# Side-chain swaps in a minibinder against an Ead/Ea22-like protein

The target is an Ead/Ea22-like family protein from Symmachiella dynata.

Target sequence: MTSVKDTSAAHSPGPWNTWDYEDPDYPEVFIEDDNGYRVAYVDREVEDVNRANADARLIAAAPELLEIAEIHLAQCLKRIDYECEHLEDFWSEEGEQALTKLTTEAERIKELLAEINS

Starting minibinder: ELSEEEEEELIEYLLEDLDEDEEVDDEITDEEALRAVRLMYAIYRLYGGGVRRSRRMRRLRRGQRRFLRRYRRYRRRYR

Predicted complex (target, then binder):
């Protein structure tokens, strides 16, 4: 079976890797998925080659960064659940501030993930 | 931040079981009640799943009735 299974992600599977062919005919740096399929490339015929190389490394890190974001969101949600269940008075100033910080952080991560998975 | 449509759906749910005869707690300010409702909305958005199927929202509605009664009075005066 070669179709996408029951997964939440449509993007190429991680990990991704950079490839520099070190060949004048292929001056770009390429980003390839775990199956060897090309995901992206970064043009290096630019004014700042060091930035281009750094961009390629950041792009290749995307699956790992996404996993970290998903783990962090899950941790935020667990902490919010704990605080909601264990607050004796929902409206203590300290409790409200903690929940506000957690929900703001979680909302930002969830919005990013939703855009990626749309 | 709250969209008006999302806020209204949640607010209708949060307020539907309040008795009209219940007294409003004067120690709770309008600002505190508003912040409590906004926080309940933010928490609802994080988990999704429709307000009537959310055990979390049912618990918040029951546990925060004092704030919700204060909010209902505020809403009737200013909205």
């Amino acid at each position: 079976m070669t179709s996408v299974k029951d997964t939440s992600a449509a993007h190429s599977p991680g990990p991704w890797n950079t490839w520099d062919y070190e060949d004048p005919d292929y001056p770009e740096v390429f980003i390839e998925d775990d199956n060897g399929y090309r995901v992206a490339y970064v043009d290096r015929e630019v004014e700042d080659v060091n930035r281009a190389n750094a961009d390629a490394r950041l792009i290749a890190a995307a699956p790992e960064l996404l996993e970290i974001a998903e783990i962090h969101l899950a941790q935020c949600l667990k902490r919010i659940d704990y605080e909601c269940e264990h607050l004796e008075d929902f409206w203590s100033e300290e409790g409200e501030q903690a929940l506000t910080k957690l929900t703001t952080e979680a909302e930002r991560i969830k919005e990013l993930l939703a855009e990626i998975n749309s | 931040e709250l969209s008006e449509e999302e806020e209204e759906e949640l607010i209708e749910y949060l307020l539907e079981d309040l008795d009209e005869d219940e007294e409003v707690d004067d120690e709770i300010t309008d600002e505190e009640a508003l912040r409590a409702v906004r926080l309940m909305y933010a928490i609802y958005r994080l988990y999704g799943g429709g307000v009537r199927r959310s055990r979390r929202m049912r618990r918040l509605r029951r546990g925060q009735r004092r704030f919700l009664r204060r909010y209902r009075r505020y809403r009737r005066r200013y909205r």

All structures and outcomes here are computed predictions, and none rests on a binding measurement.

## 1. F67P

With F67P on the binder, predicted binding is about level with the parent, here the starting sequence, which is retained. Phe67, in the binder's third helix, packs against target Trp91, and proline keeps that contact while binder Ile28 gains one with the same residue. Proline usually strains a helix, but its nonpolar ring may be an adequate partner for tryptophan.

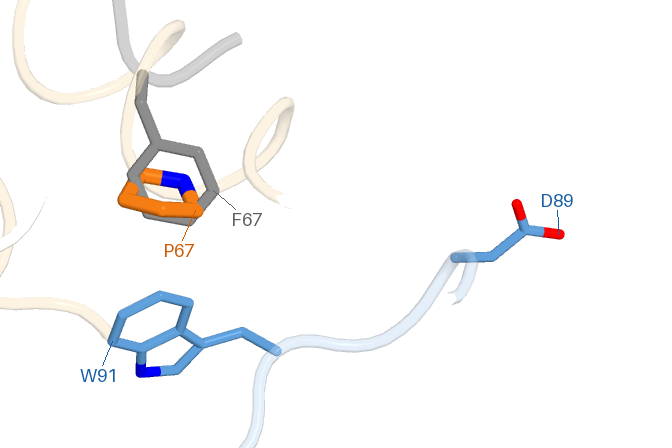
F67P near target Asp89 and Trp91, with the old side chain in gray, the new one in orange and target residues in blue. In every panel, a dashed line is a polar contact in that particular model; some don't hold up in repeat predictions, and the text doesn't count them.

## 2. A42V/I43L

A42V/I43L appears highly detrimental to predicted binding and is set aside. In the binder's second helix, Ala42 only grazes target Thr103 and Glu107, while Ile43 rests on target Ile80 and Thr103. The variant cannot be placed reliably. Both swaps preserve nonpolar character, so shape may be the difficulty, though either could be responsible.

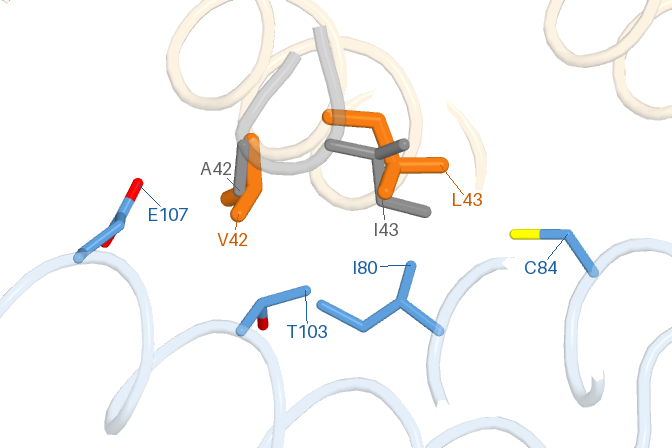
A42V/I43L beside target Ile80, Cys84, Thr103 and Glu107.

## 3. R56K

The R56K variant is predicted to bind the target worse and is dropped. Arg56, in the binder's third helix, forms a salt bridge with target Asp81. Lysine keeps the charge, although it is shorter and offers fewer hydrogen bonds. Its binding geometry is uncertain, but positive charge alone seems not to reproduce what arginine does here.

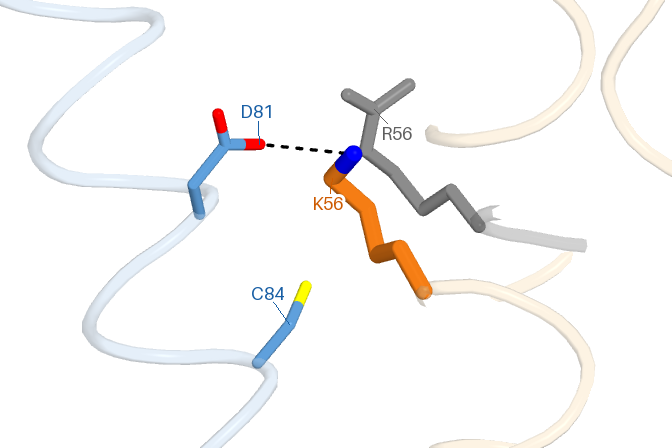
R56K with target Asp81 and Cys84.

## 4. A36Q/Y47M

A36Q/Y47M merits a look because it leaves predicted binding about the same; the parent stays. Both swaps lie in the binder's second helix. Ala36 has no stable contact, whereas glutamine reaches target Trp91 and hydrogen-bonds to target Glu96. Met47 preserves tyrosine's packing on target Leu77, Ile80 and Asp81, but lacks its hydrogen bond to the Leu77 backbone.

The binder also shifts. Its Met40 and Arg61 meet target Trp91 as Phe67 leaves it, and its Leu46 loses a backbone hydrogen bond to target Lys110. Gains and losses may cancel.

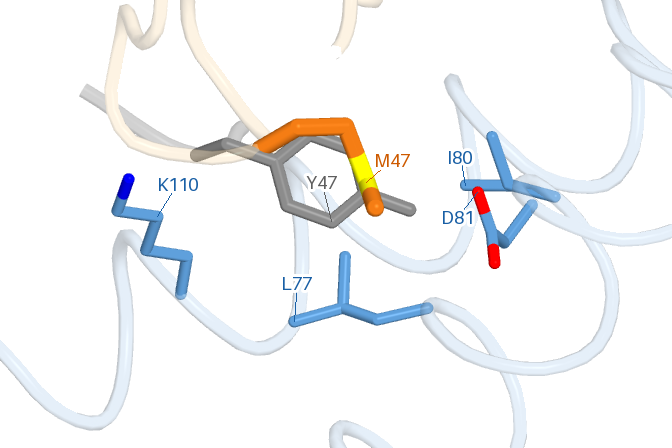
Y47M among target Leu77, Ile80, Asp81 and Lys110.

## 5. I43Y/R56E

Modelling I43Y/R56E suggests much poorer binding, and the parent is kept. No dependable arrangement of the complex emerges. Tyrosine could crowd the space that binder Ile43 fills against target Ile80 and Thr103, while Glu56 replaces the partner of target Asp81 with a like charge. This design cannot separate the two effects.

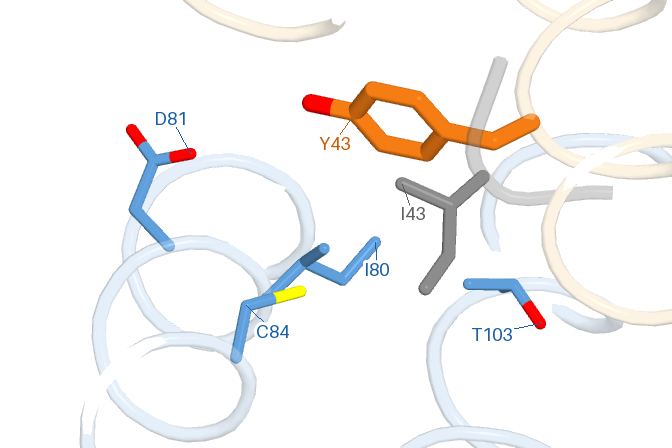
I43Y near target Ile80, Asp81, Cys84 and Thr103.

## 6. I43V/L46F

The I43V/L46F variant seems, by prediction, to bind far less strongly than the parent and is discarded. Leu46, in the binder's second helix, nestles among target Leu77, Thr103, Ala106 and Glu107. Phenylalanine might overfill that site, and valine might fall short of target Ile80, but the variant's placement is too doubtful to confirm either.

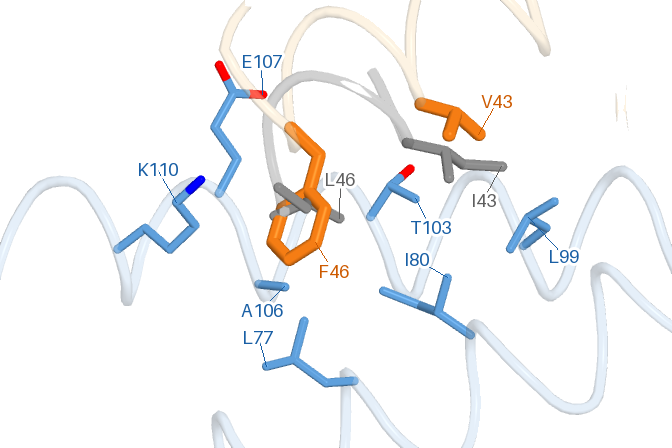
I43V/L46F with target Leu77, Ile80, Leu99, Thr103, Ala106, Glu107 and Lys110.

## 7. R35L/A42K

R35L/A42K on the binder lowers predicted binding, so the parent stands. Leucine cannot make the salt bridge that Arg35, in the binder's second helix, forms with target Glu96. Lys42 could in principle pair with target Glu107, but it may be too large for alanine's place. Without a trustworthy model of the complex, neither swap can be singled out.

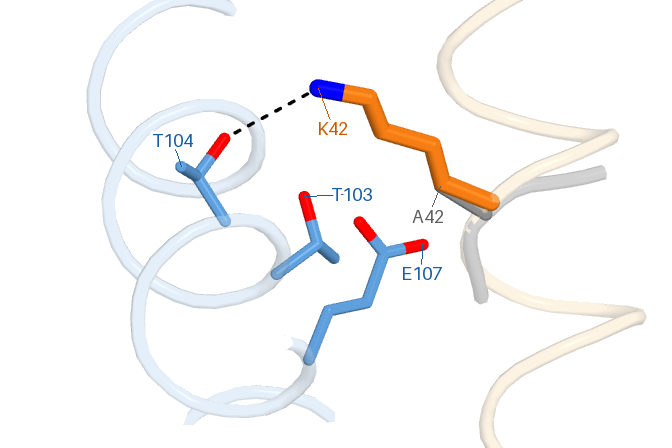
A42K facing target Thr103, Thr104 and Glu107.

## 8. R45Y/R56K

R45Y/R56K appears detrimental to predicted binding and is not adopted. In the parent's second helix, Arg45 makes a backbone hydrogen bond to target Lys110, while Arg56 pairs with target Asp81. The variant's contacts are unresolved. Since R56K alone is already unfavorable, the result says little about tyrosine at binder position 45.

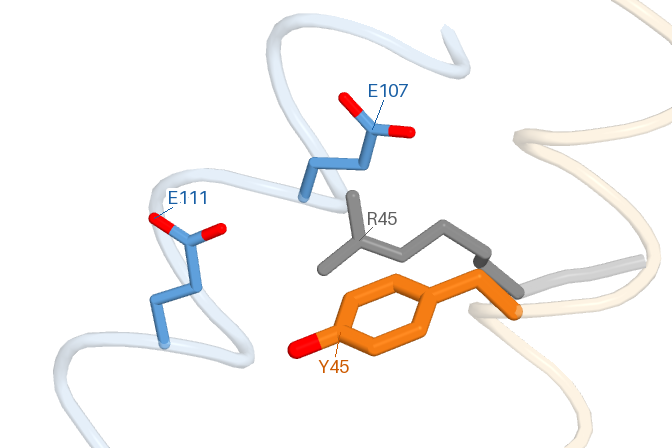
R45Y near target Glu107 and Glu111.

## 9. A36I/R56E

The A36I/R56E variant brings no clear predicted gain or loss, leaving the parent in place. Binder Ile36 reaches target Glu96, which alanine does not. Glu56 lies against target Asp81 and Cys84 despite sharing the aspartate's charge, and binder Arg55 and Arg59 take up salt bridges to Asp81.

These neighbors may compensate, as may Ile36. The original salt bridge is therefore dispensable in this setting, and its loss is an incomplete explanation for the R56K result.

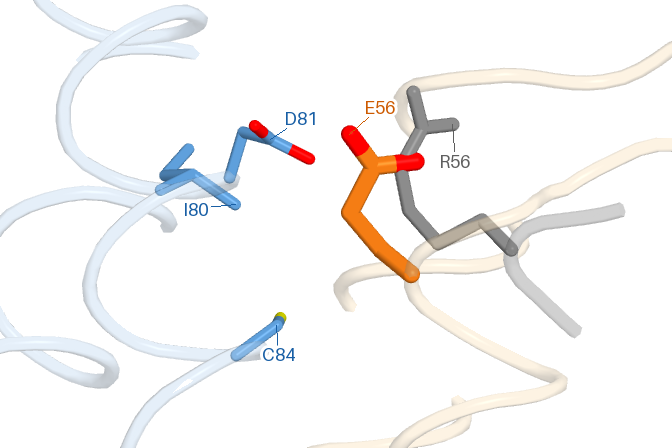
R56E beside target Ile80, Asp81 and Cys84.

## 10. A36I/F67P

A36I/F67P merits a look because it improves predicted binding, and it becomes the parent. Binder Ile36 now packs against Phe90 and Trp91 in a target loop, while Pro67 maintains the contact with Trp91. F67P alone is neutral, so adding isoleucine makes the difference in this background, probably by covering aromatic surface beyond alanine's reach. Whether it needs the proline is unresolved.

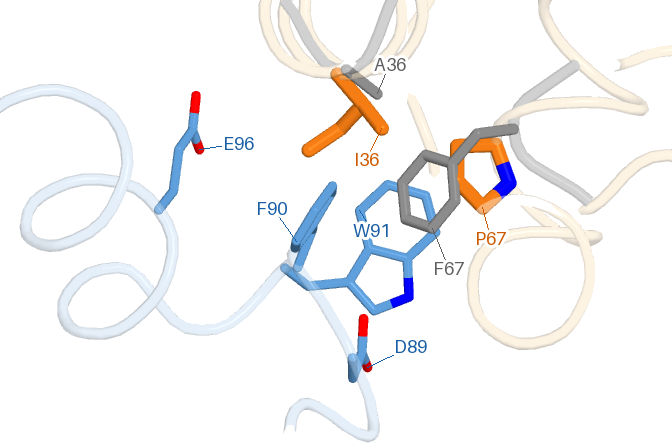
A36I/F67P around target Asp89, Phe90, Trp91 and Glu96.

## 11. Y47F

Modelling Y47F suggests far poorer binding, and the parent is unchanged. Binder Tyr47 sits against target Leu77 and Ile80 and hydrogen-bonds to the Leu77 backbone. Phenylalanine removes only the hydroxyl, yet no convincing complex results. The lost bond may matter in this sequence, but the tolerance of methionine in design 4 argues against a general requirement.

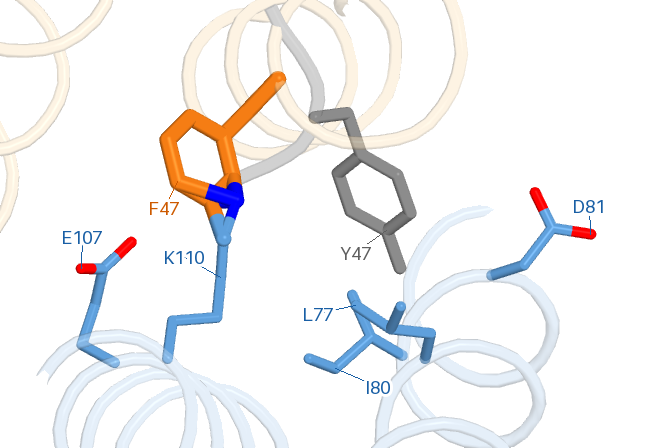
Y47F with target Leu77, Ile80, Asp81, Glu107 and Lys110.

## 12. G63A

The G63A variant seems to bind less strongly than the parent in the model and is not kept. Gly63, in the binder's third helix, just brushes target Glu88. Alanine adds a contact with target Leu87, but binder Ile36 loses target Phe90. Although alanine generally favors helices, its methyl group may hinder close approach to this loop.

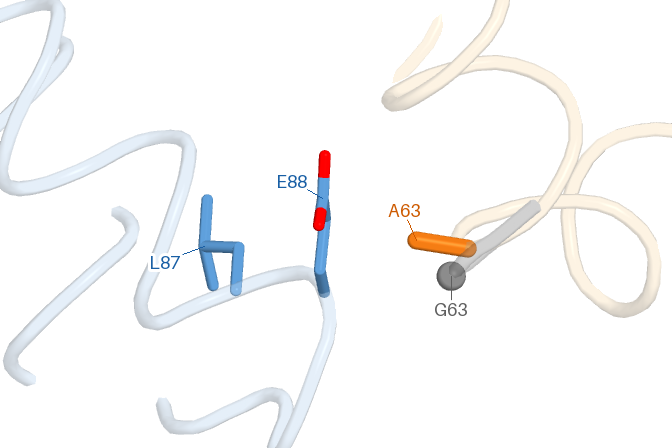
G63A next to target Leu87 and Glu88.

## 13. R66M

R66M on the binder sends predicted binding sharply down and is rejected. Arg66, in the binder's third helix, lies against target Trp91, and the methionine variant has no well-defined placement. Methionine offers a long chain without charge, so the loss may reflect arginine's affinity for aromatic rings or its attraction to this acidic loop.

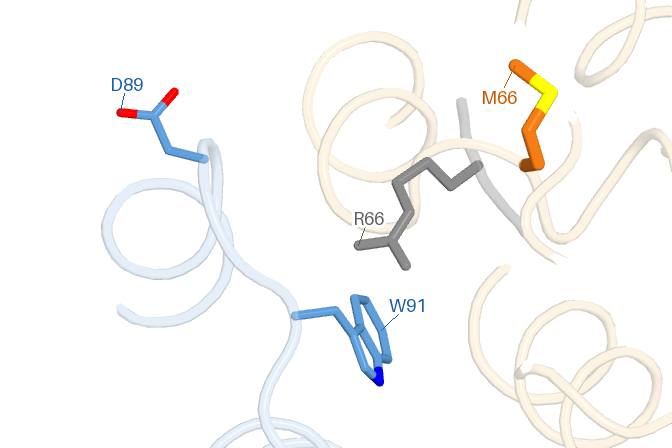
R66M near target Asp89 and Trp91.

## 14. E8A/Y47F

E8A/Y47F appears beneficial to predicted binding, and both swaps pass into the new parent. Binder Phe47 packs on target Leu77 and Ile80 without tyrosine's hydrogen bond, and contact with target Phe90 passes from binder Ile36 to Pro67. Position 8, in the binder's first helix, has no lasting target contact as either residue.

Only E8A separates this design from design 11, and the contacts do not explain the reversal. Alanine might stabilize the helix or reduce repulsion from an acidic target. Evidently the hydroxyl at binder position 47 is not always needed.

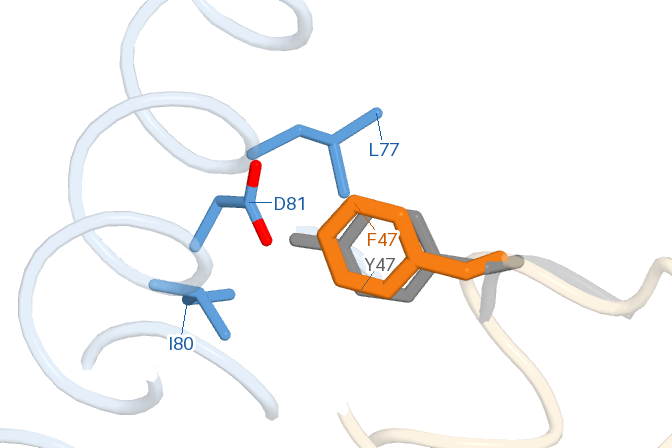
Y47F against target Leu77, Ile80 and Asp81.

## 15. R45L/R55K

The R45L/R55K variant is predicted to bind far worse and is dropped. In the current parent, Arg45 forms a salt bridge with target Glu107, and Arg55, in the third helix, forms one with target Glu85. Leucine cannot sustain the first, and lysine may alter the second. The variant does not dock convincingly, and the blame cannot be divided.

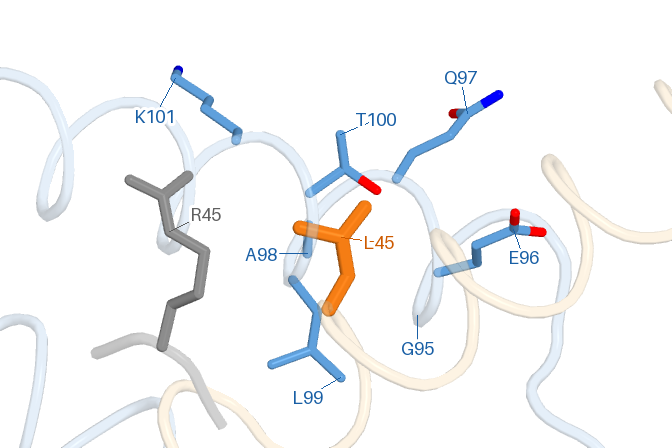
R45L laid onto the parent's pose, with target residues Gly95 through Lys101.

## 16. L39M/I43F

L39M/I43F merits a look because it severely impairs predicted binding; the parent is retained. Along the binder's second helix, Leu39 contacts target Trp91, Leu99 and Thr103, and Ile43 contacts target Ile80 and Cys84. Flexible methionine and bulky phenylalanine may fit this surface poorly, though their positions are uncertain. This is the fourth unfavorable design to replace Ile43, each with an accompanying swap.

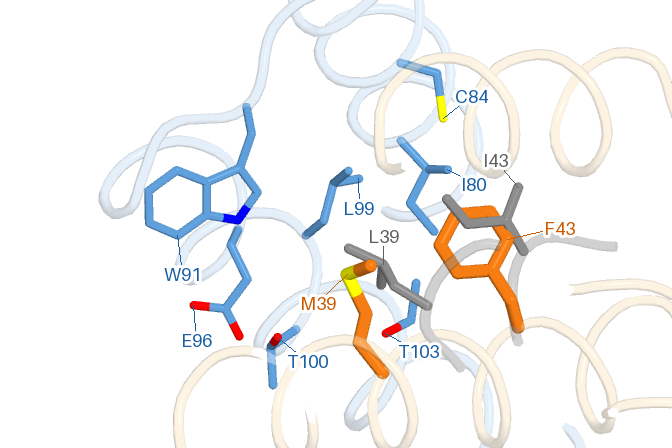
L39M/I43F among target Ile80, Cys84, Trp91, Glu96, Leu99, Thr100 and Thr103.

## 17. Q64Y

Modelling Q64Y suggests better binding, and the variant becomes the parent. Gln64, in the binder's third helix, touches target Trp91 and hydrogen-bonds to the backbone of target Glu88. Tyrosine gives up that bond and packs against both Leu87 and Trp91, so broader nonpolar coverage probably outweighs the polar contact.

Nearby packing also rearranges. Binder Ile28 moves from target Phe90 to Trp91, and binder Glu32 and Ile43 gain target Trp91 and Leu99, respectively. Binder Leu39 loses target Trp91, and binder Arg35 loses its packing on target Glu96.

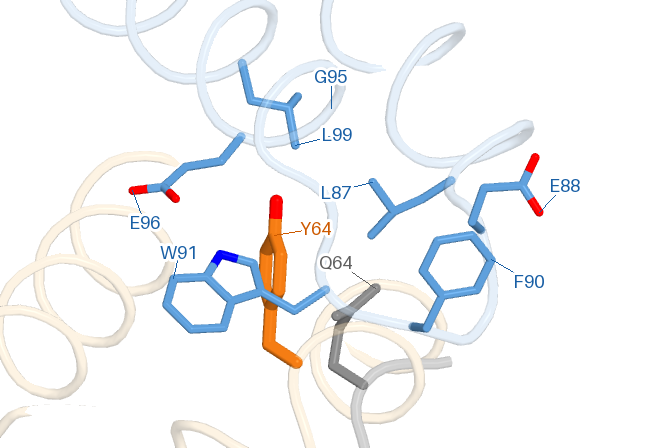
Q64Y with target Leu87, Glu88, Phe90, Trp91, Gly95, Glu96 and Leu99.

## 18. L46R/F47E

The L46R/F47E variant seems, by prediction, to bind much less strongly than the parent and is set aside. Binder Leu46 and Phe47 share target Leu77, with leucine also covering Thr103, Ala106 and Glu107, and phenylalanine covering Ile80. No credible complex is obtained, plausibly because burying charges against this largely nonpolar patch is costly.

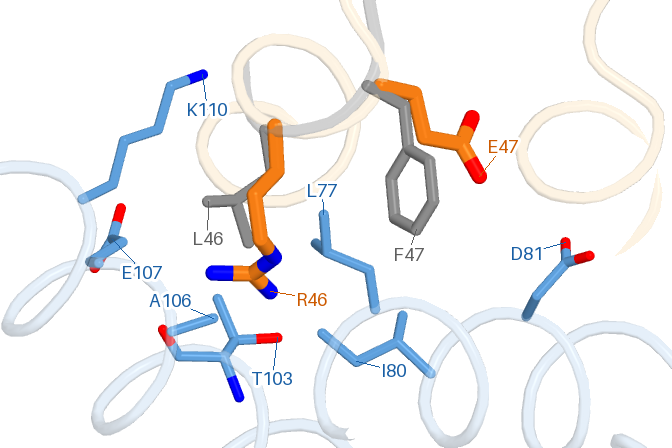
L46R/F47E laid onto the parent's pose, with target Leu77, Ile80, Asp81, Thr103, Ala106, Glu107 and Lys110.

## What the predictions favor

The best design is design 17, carrying E8A/A36I/Y47F/Q64Y/F67P. It is predicted to bind far better than the starting minibinder, with a confidently modelled interface.

Final sequence: ELSEEEEAELIEYLLEDLDEDEEVDDEITDEEALRIVRLMYAIYRLFGGGVRRSRRMRRLRRGYRRPLRRYRRYRRRYR

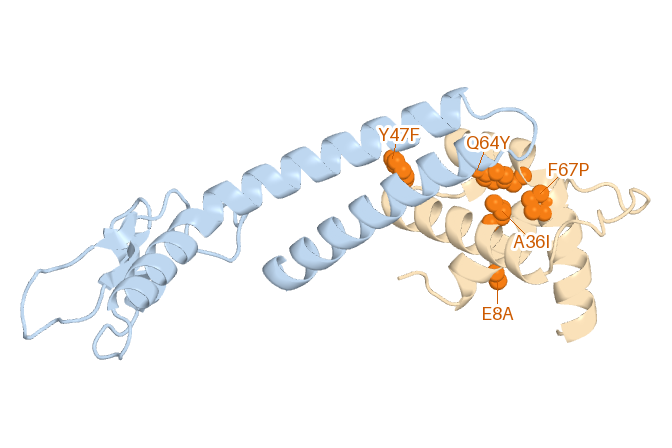
The final complex, with the target in pale blue, the binder in pale orange and side chains that differ from the start as orange spheres.

On the target's helices, the predictions favor closely fitted nonpolar side chains. Binder Leu39, Ile43, Leu46 and Phe47 together cover target Leu77, Ile80, Leu99, Thr103 and Ala106, and are best kept along with the small Ala42. Position 47 accepts tyrosine, methionine or phenylalanine depending on the surrounding sequence, and phenylalanine is favored only alongside Ala8.

The target's loop around Trp91 is where added packing accompanies predicted gains. It suits isoleucine at binder position 36 and tyrosine at 64, supported by Ile28, Glu32 and Pro67. Glycine is preferred at binder position 63, where the final backbone hydrogen-bonds to that of target Trp91.

The target's acidic residues pair with arginines: binder Arg35, Arg45, Arg56 and Arg62 form salt bridges with target Glu96, Glu107, Asp81 and Asp89, respectively, although Arg56 can be compensated for.

Single swaps argue against lysine at binder position 56, alanine at 63 and methionine at 66. Paired swaps argue, less specifically, against reshaping positions 39, 42, 43 and 46, removing Arg35 or Arg45, and placing charges at 46 and 47.